Mutating a minibinder against a Bacillales phosphoesterase

The target was the putative phosphoesterase SAMN05518846_104119 from Bacillales.

Target sequence: MMYSIVVFPSSKVQEVANSYRKRYDSAYALIPPYIRLKEGFELEEAQLPELVSHLEQVASSTESFTAQFHRVSSFHPTTNVIYLALQNKEPFTALHQKIANQCVNEKETYAYVPHLTIGRDLSDDELRDLTGQMSMAKIDLTSEVDRFHLIYQLEDGIWSVYQTFLLKK

Starting binder: DRALRRLADAFDDRAYFGTNPDWPAIAVNRLRAFGGELSPRGRRLLARYARRYRALSTDAERDRYVRASFRDLVRRLLRER

Predicted starting complex, target first:
């Protein structure tokens, strides 16, 4: 079964993100706005208890923090993804590293960038037009990050929460 | 090969870097596309570079690391085609 590990931001950030995602993100109907902590991975159900125990330990040793989104950026030319960029990435990188330390997967990226995708699978023309349009927009959004989620993908492609993990206050 | 050389030149261009603070990750992740064209020694070199990158703690460290080393890395990978 396919799993991932994510943060869902505050409702205000989700509203803003969804105002773009509805038109530009093919995953709009499949998952709420999210910040990925671990790329998708396959796991057998028998392996879940060990993963859950690890994630509980990570959450219990990690303080809650505030995410600040400060600009629109793209991953061009690596991928045609447009995203809300984070000003202070270190807390997300630390969570990613703690989680990945126990969840070895051959498909890990070389360089983790925490981000909130607002558009994907864009043509080069769409990316250029949207980036130009949004570069004039000032982004100043915050979200409390006090939990993360282990999610799994259903047969129809929709993601569902398996378990929520609360960070320290 | 020409693709690797073009990548090095693109990331050496100051205009390409722009104002995107995530450019070091974008550059490193672009190298993944060339893994199939590298010798086993080249793939090990790339993997070691990526491991060192992931071990860095701050964006400032990552920026310095890639600025100091990316062009030389590509030059070395070109010899491992």
């Amino acid at each position: 079964m396919m799993y991932s590990i994510v943060v869902f931001p505050s409702s205000k950030v989700q509203e803003v993100a969804n105002s773009y995602r509805k038109r530009y993100d093919s995953a709009y109907a499949l998952i709420p706005p999210y910040i990925r902590l671990k790329e998708g991975f396959e796991l057998e159900e028998a392996q879940l208890p060990e993963l859950v125990s690890h994630l509980e330990q990570v959450a219990s040793s990690t303080e809650s923090f505030t995410a600040q989104f400060h600009r629109v950026s793209s991953f061009h030319p690596t991928t045609n993804v447009i995203y809300l960029a984070l000003q202070n990435k270190e807390p997300f990188t630390a969570l990613h590293q703690k989680i990945a330390n126990q969840c070895v997967n051959e498909k890990e990226t070389y360089a983790y960038v925490p981000h909130l995708t607002i558009g994907r699978d864009l043509s080069d023309d769409e990316l250029r037009d949207l980036t130009g349009q949004m570069s004039m927009a000032k982004i100043d959004l915050t979200s409390e990050v006090d939990r993360f989620h282990l999610i799994y993908q259903l047969e129809d492609g929709i993601w569902s929460v398996y378990q929520t993990f609360l960070l320290k206050k | 090969d020409r693709a690797l050389r073009r990548l090095a030149d693109a990331f050496d261009d100051r205009a390409y870097f722009g104002t995107n603070p995530d450019w070091p990750a974008i550059a490193v992740n672009r190298l993944r596309a060339f893994g199939g064209e590298l010798s086993p020694r080249g793939r090990r070199l790339l993997a070691r570079y990526a491991r060192r990158y992931r071990a860095l703690s701050t964006d400032a460290e990552r920026d310095r690391y890639v600025r100091a080393s990316f062009r030389d890395l590509v030059r070395r990978l070109l010899r491992e085609r």

Every structure and binding effect described here was computed, and none was measured.

Round 1 made A25S and R32K in the binder's second helix, where A25 grazed target A111 and V113 and R32 lay against target Y110. The pair was expected to reduce affinity sharply and was dropped. No reliable binding mode emerged, so neither the added hydroxyl nor the lost guanidinium could be singled out.

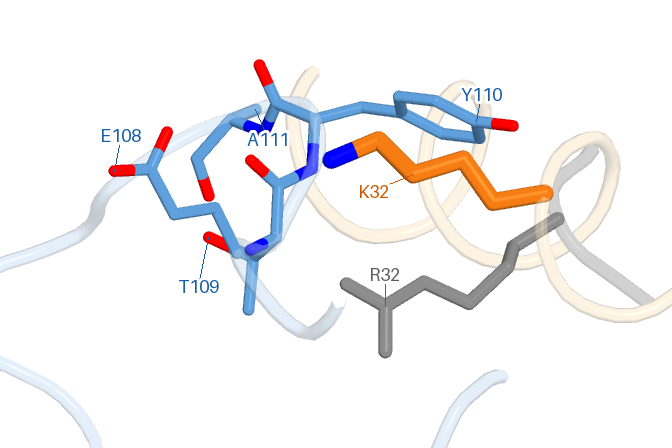
R32K overlaid on the earlier pose near target Y110, with the old side chain gray, the new one orange and target residues blue. Each close-up shows one of several predicted models, with close polar atoms joined by dashes; only those that persist from model to model count as bonds in the text.

Round 2 tried N29H and R30K in the same helix. N29 hydrogen-bonded to the backbone of target Y110 and A111, and R30 rested on target T78. A large drop in affinity was expected, and the variant could not be placed with confidence. Backbone hydrogen bonds need precise geometry, which a histidine ring may not have supplied.

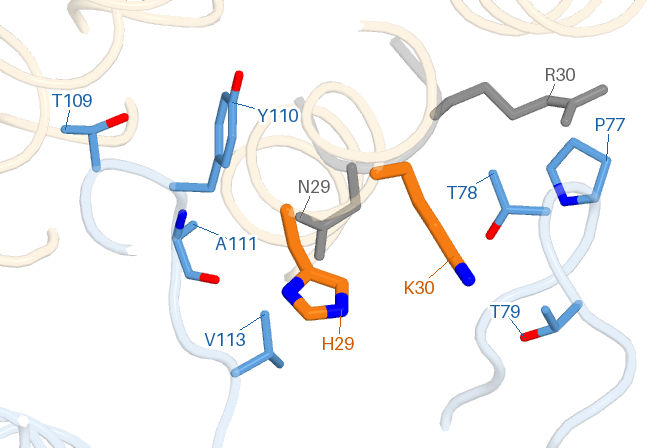
N29H and R30K with target T78, Y110 and A111.

Round 3 combined Y16K and R54Y. Loop residue Y16 touched target P77, while R54, in helix 3, contacted target Y110 and hydrogen-bonded through its backbone to target Q97. These mutations were expected to reduce affinity greatly. The complex was too uncertain to read, though losing an aromatic ring against proline could have contributed.

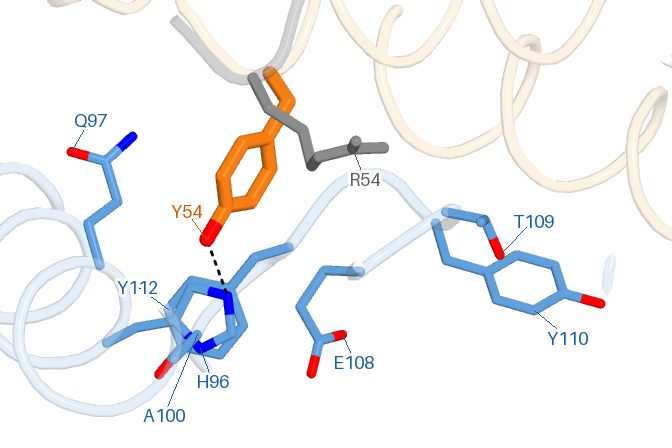
R54Y near target Q97, Y110 and Y112.

In round 4 the mutations were N20V and Y53F. N20, in a loop, hydrogen-bonded to the backbone of target S74, and Y53, in helix 3, met target A111. Predicted affinity fell steeply, leaving no dependable pose. Valine's side chain cannot hydrogen-bond, which offered one plausible cause.

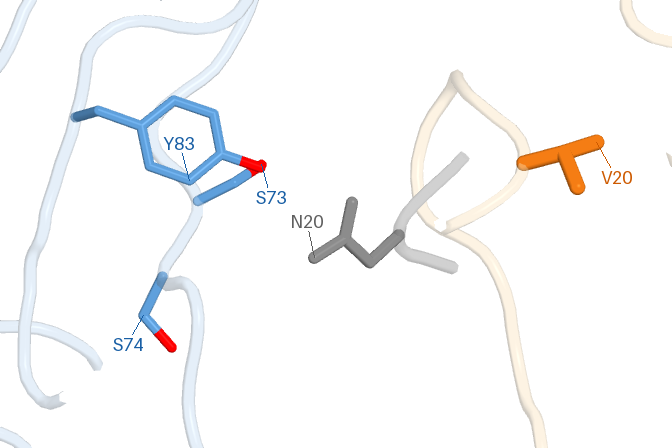
N20V superimposed on the earlier pose beside target S73, S74 and Y83.

Round 5 introduced I26T and N29K. I26, in helix 2, sat against target F75 with its backbone bonded to target T78, and N29 held the target backbone at Y110 and A111. The expected result was much weaker affinity. No trustworthy contacts remained to inspect, but threonine offers less nonpolar surface and lysine cannot mimic a short amide.

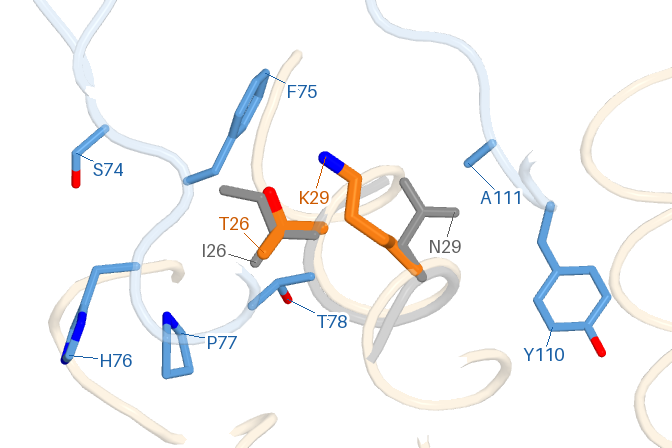
I26T and N29K on the earlier pose, with target F75, T78, Y110 and A111.

Round 6 tested F11M and L56K. F11, in helix 1, had no consistent target partner, and loop residue L56 only brushed target Q97. The pair was expected to reduce affinity severely, and the binder found no convincing placement. The old contacts did not explain this; the binder's own hydrophobic packing may have suffered.

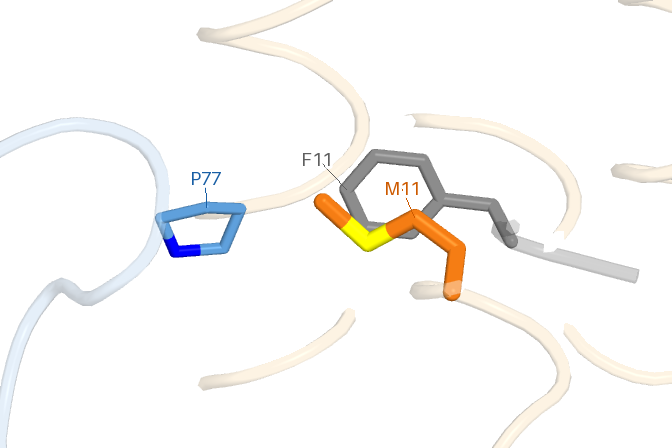
F11M with target P77.

Round 7 paired R54M with D59S. R54 contacted target Q97 and Y110, while D59, in helix 4, formed a salt bridge with target K89 close to the like-charged target E90. This was expected to reduce affinity. M54 kept the backbone bond but moved onto target A111 and Y112, and the S59 backbone bonded to target E90. Those contacts perhaps failed to repay the lost salt bridge and tyrosine packing.

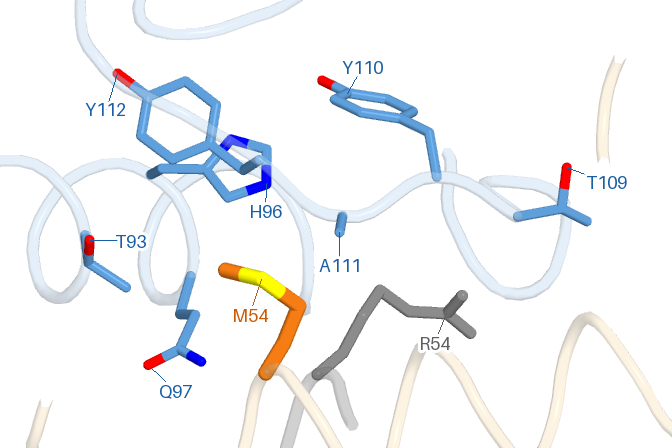
R54M among target Q97, Y110, A111 and Y112.

Round 8 made A25G and D59N, altering the light touch on target A111 and V113 and the salt bridge to target K89. Affinity was expected to fall a long way, and the modelled arrangement was unreliable. Glycine can loosen a helix and asparagine lacks the charge, so either could have mattered.

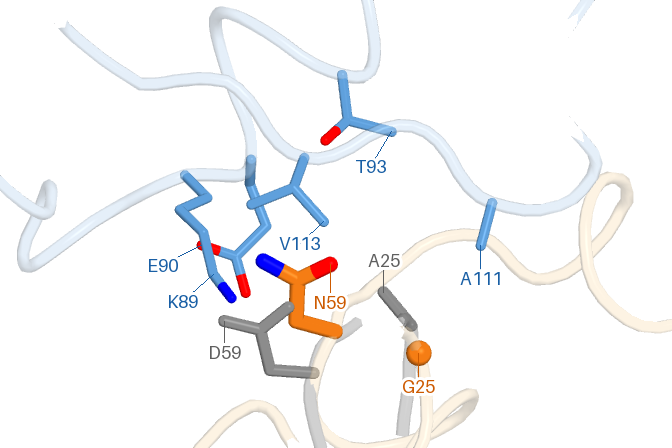
A25G and D59N overlaid on the earlier pose, with target K89, E90, A111 and V113.

Round 9 brought together R32A and Y53F, at residues touching target Y110 and A111 respectively. Affinity was expected to stay about the same, so the starting sequence remained the working design. A32 contacted target T109 and Y110, and F53 still met target A111, although R54 lost its bond to target Q97. Apparently neither the long arginine nor the tyrosine hydroxyl was essential, which made N20V the likelier culprit in round 4.

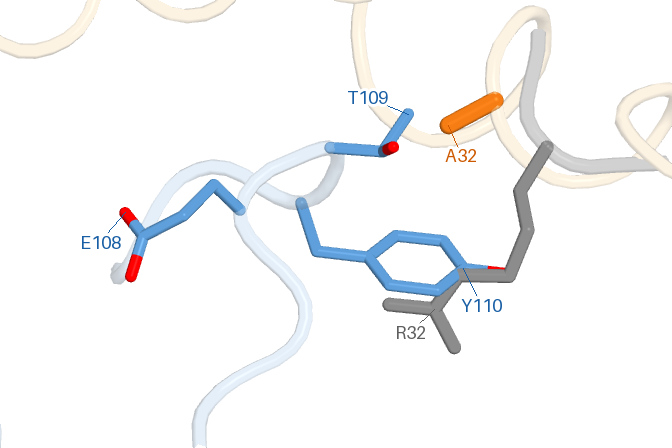
R32A beside target E108, T109 and Y110.

Round 10 tried N20Q and R30F, replacing the residues that bonded to target S74 and leaned on target T78. Together they were expected to reduce affinity heavily, and no clear complex formed in the prediction. Glutamine's extra methylene may have misplaced the amide, though the phenylalanine's effect could not be separated.

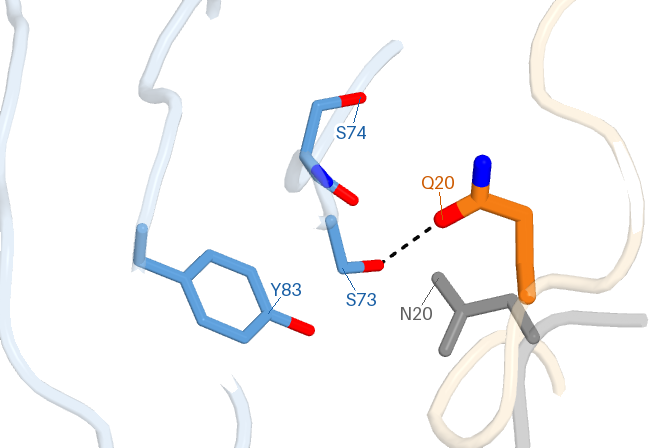
N20Q near target S73, S74 and Y83.

Round 11 put L46I and R54H into helix 3, where both original residues lay against target Y110. A large reduction in affinity was expected. I46 made no lasting target contact, while H54 bonded to the backbone of target T109 and touched target A111. Both had left the target tyrosine, a likely source of the loss.

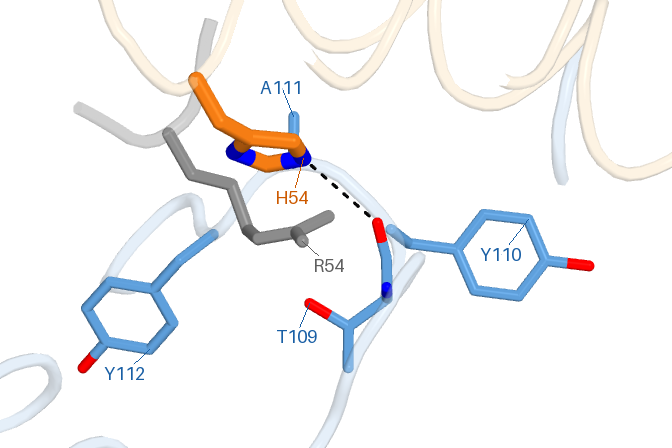
R54H with target T109, Y110 and A111.

Round 12 tested V28E and R32L. V28 nestled against target Y110 and A111, with R32 also on that tyrosine. The mutations were expected to reduce affinity drastically and gave no credible pose. Burying a carboxylate in a nonpolar contact is costly, making V28E a reasonable suspect.

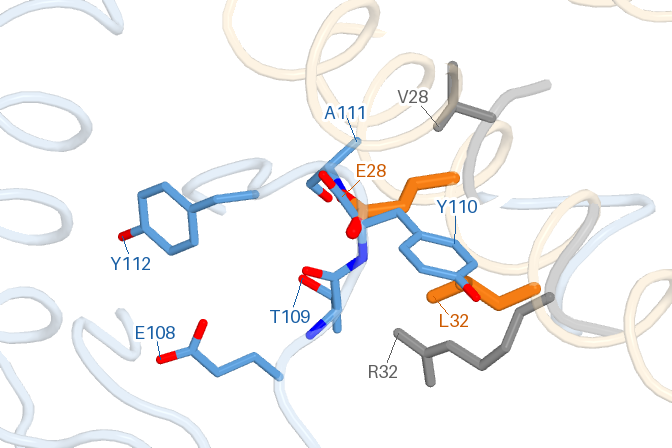
V28E and R32L placed on the earlier pose near target Y110 and A111.

Round 13 combined Y16F, at the contact with target P77, and A25S, at the edge of target A111 and V113. Expected affinity dropped sharply, and the binder's position was unresolved. A25S had now appeared in two large losses with conservative partners, hinting that serine suited this helical site poorly, though it was never tested alone.

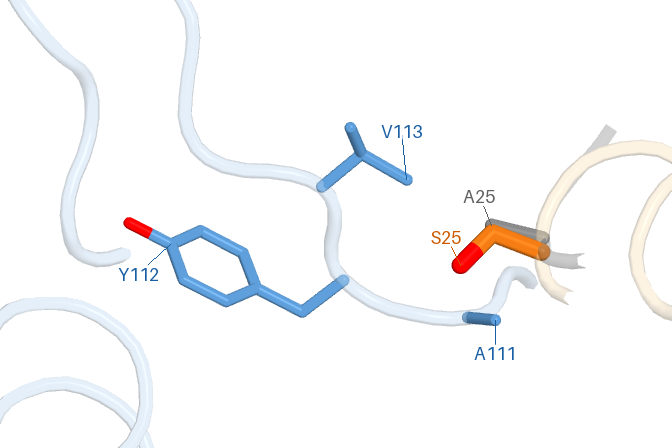
A25S beside target A111, Y112 and V113.

Round 14 made R30Y and R32P, replacing the arginines on target T78 and Y110. The pair was expected to enhance affinity, and both entered the working design. Y30 covered target P77 as well as T78, and P32 stayed on target Y110. Elsewhere, R6 gained a salt bridge to target D124, A10 reached target P77 and Y16 met target H76, while V28 and Y53 left target A111 and R54 lost its bond to target Q97. Aromatic rings stack well on proline, so Y30 may have helped, but P32 could also have reshaped helix 2 favorably.

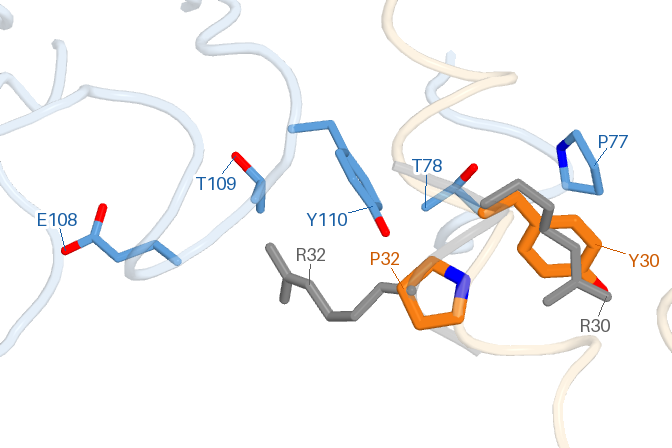
R30Y and R32P with target P77, T78 and Y110.

Round 15 added Y53F and S57T to that new working design, in which Y53 touched target Y110 and loop residue S57 had no regular partner. Little change in affinity was expected, and neither was kept. The binder shifted, putting F53 on target A111 and T57 on target T93 while breaking the salt bridge between R6 and target D124. Gains and losses seemed to cancel.

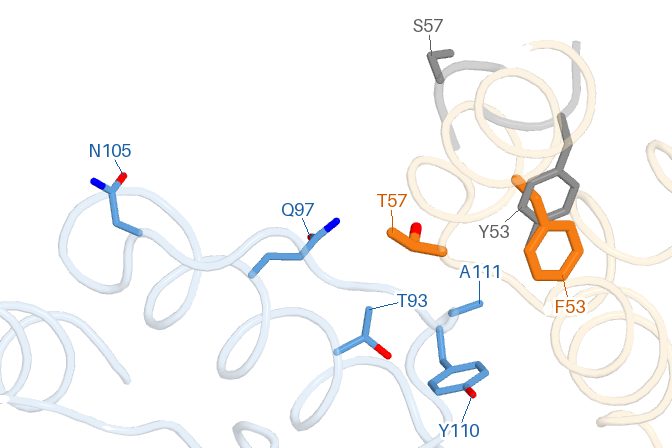
Y53F and S57T near target T93, Y110 and A111.

Round 16 tried D22E and L31Y. Loop residue D22 hydrogen-bonded to target Y83, paired with target K89 and touched target V113, whereas L31, in helix 2, skimmed target Y110. This was expected to reduce affinity greatly, with no well-defined complex. Glutamate may have carried the charge past its partners, or the larger tyrosine may not have fitted.

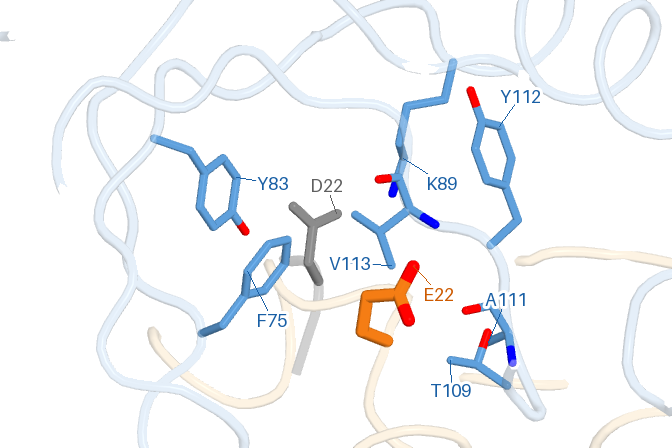
D22E superimposed on the earlier pose among target Y83, K89 and V113.

Round 17 paired R6S with V28M. R6, in helix 1, hydrogen-bonded to target H76 and N80, lay on target P77 and bridged to target D124; V28 touched target Y110. The pair was expected to leave affinity roughly unchanged and was not adopted. S6 lost those contacts, while M28 stayed on the tyrosine. Either R6 mattered less than its contacts suggested, or methionine compensated.

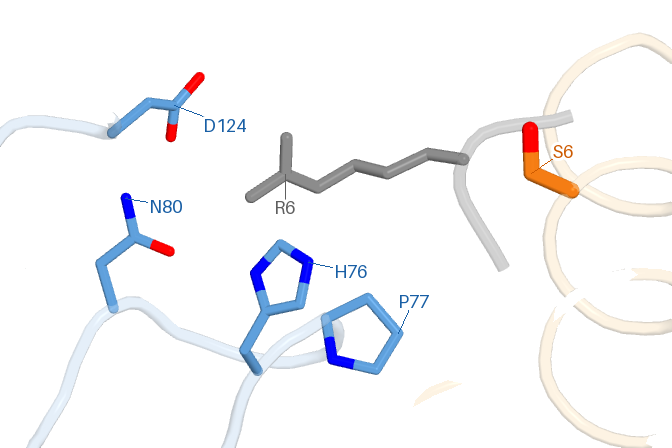
R6S with target H76, P77, N80 and D124.

Round 18 introduced G18E and N20H in the loop after helix 1. G18 had no stable target contact, and N20 bonded to the backbone of target S74. The mutations were expected to enhance affinity greatly, and both were kept. H20 hydrogen-bonded to target S74 and also packed against it, E18 only just reached target R71, and the T19 backbone switched its bond from target R71 to S73. Histidine plausibly added surface while preserving a polar link, and glutamate may have complemented the arginine's charge, but their shares could not be separated.

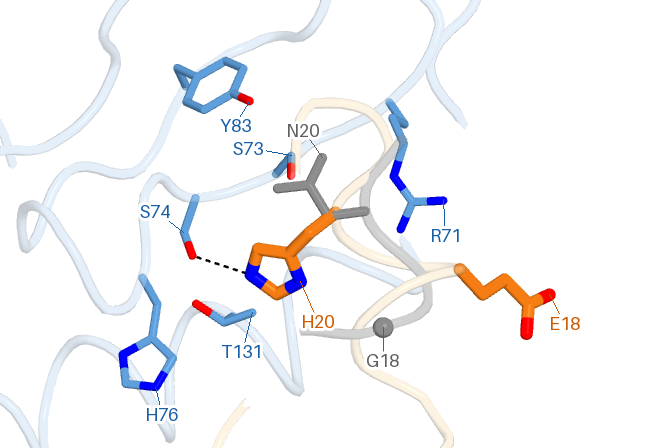
G18E and N20H near target R71, S73 and S74.

The best design overall carried G18E, N20H, R30Y and R32P. Its interface was predicted with confidence, and its expected affinity was far above that of the start.

Final binder: DRALRRLADAFDDRAYFETHPDWPAIAVNYLPAFGGELSPRGRRLLARYARRYRALSTDAERDRYVRASFRDLVRRLLRER

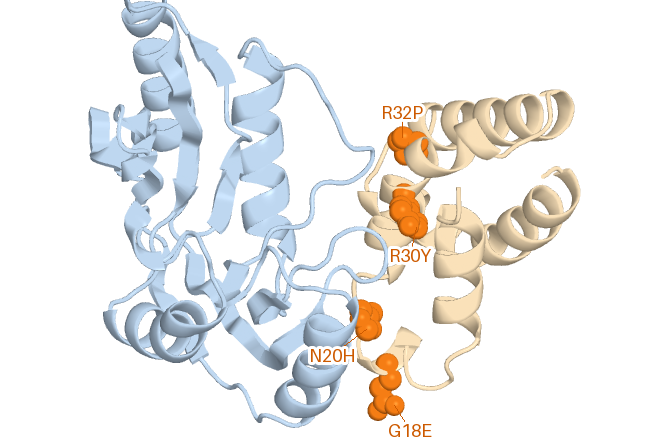
The whole final complex, with the target pale blue, the binder pale orange and the side chains changed by G18E, N20H, R30Y and R32P as orange spheres.

Taken together, the predictions favored a binder that covered two target loops with nonpolar surface. Along target F75 to T78, that meant isoleucine at binder position 26 and tyrosines at 16 and 30, supported by helix 1. Around target Y110, it meant V28, L31 and P32 with A50, Y53 and the long side chain of R54. Position 32 needed no positive charge, and phenylalanine at 53 and methionine at 28 each appeared in variants with little predicted change.

The predictions also favored closely fitted polar groups: histidine at binder position 20 against target S74, accompanied by glutamate at 18, a short acid at 22 for target Y83 and K89, and asparagine at 29 for the target backbone at Y110 and A111. They disfavored variants with valine or glutamine at 20, a longer acid at 22, serine or glycine at 25, threonine at 26 or a charge at 28, as well as those replacing N29, R54, D59 or the hydrophobic F11 and L56. Because the mutations all came in pairs, each single-position preference remained an inference.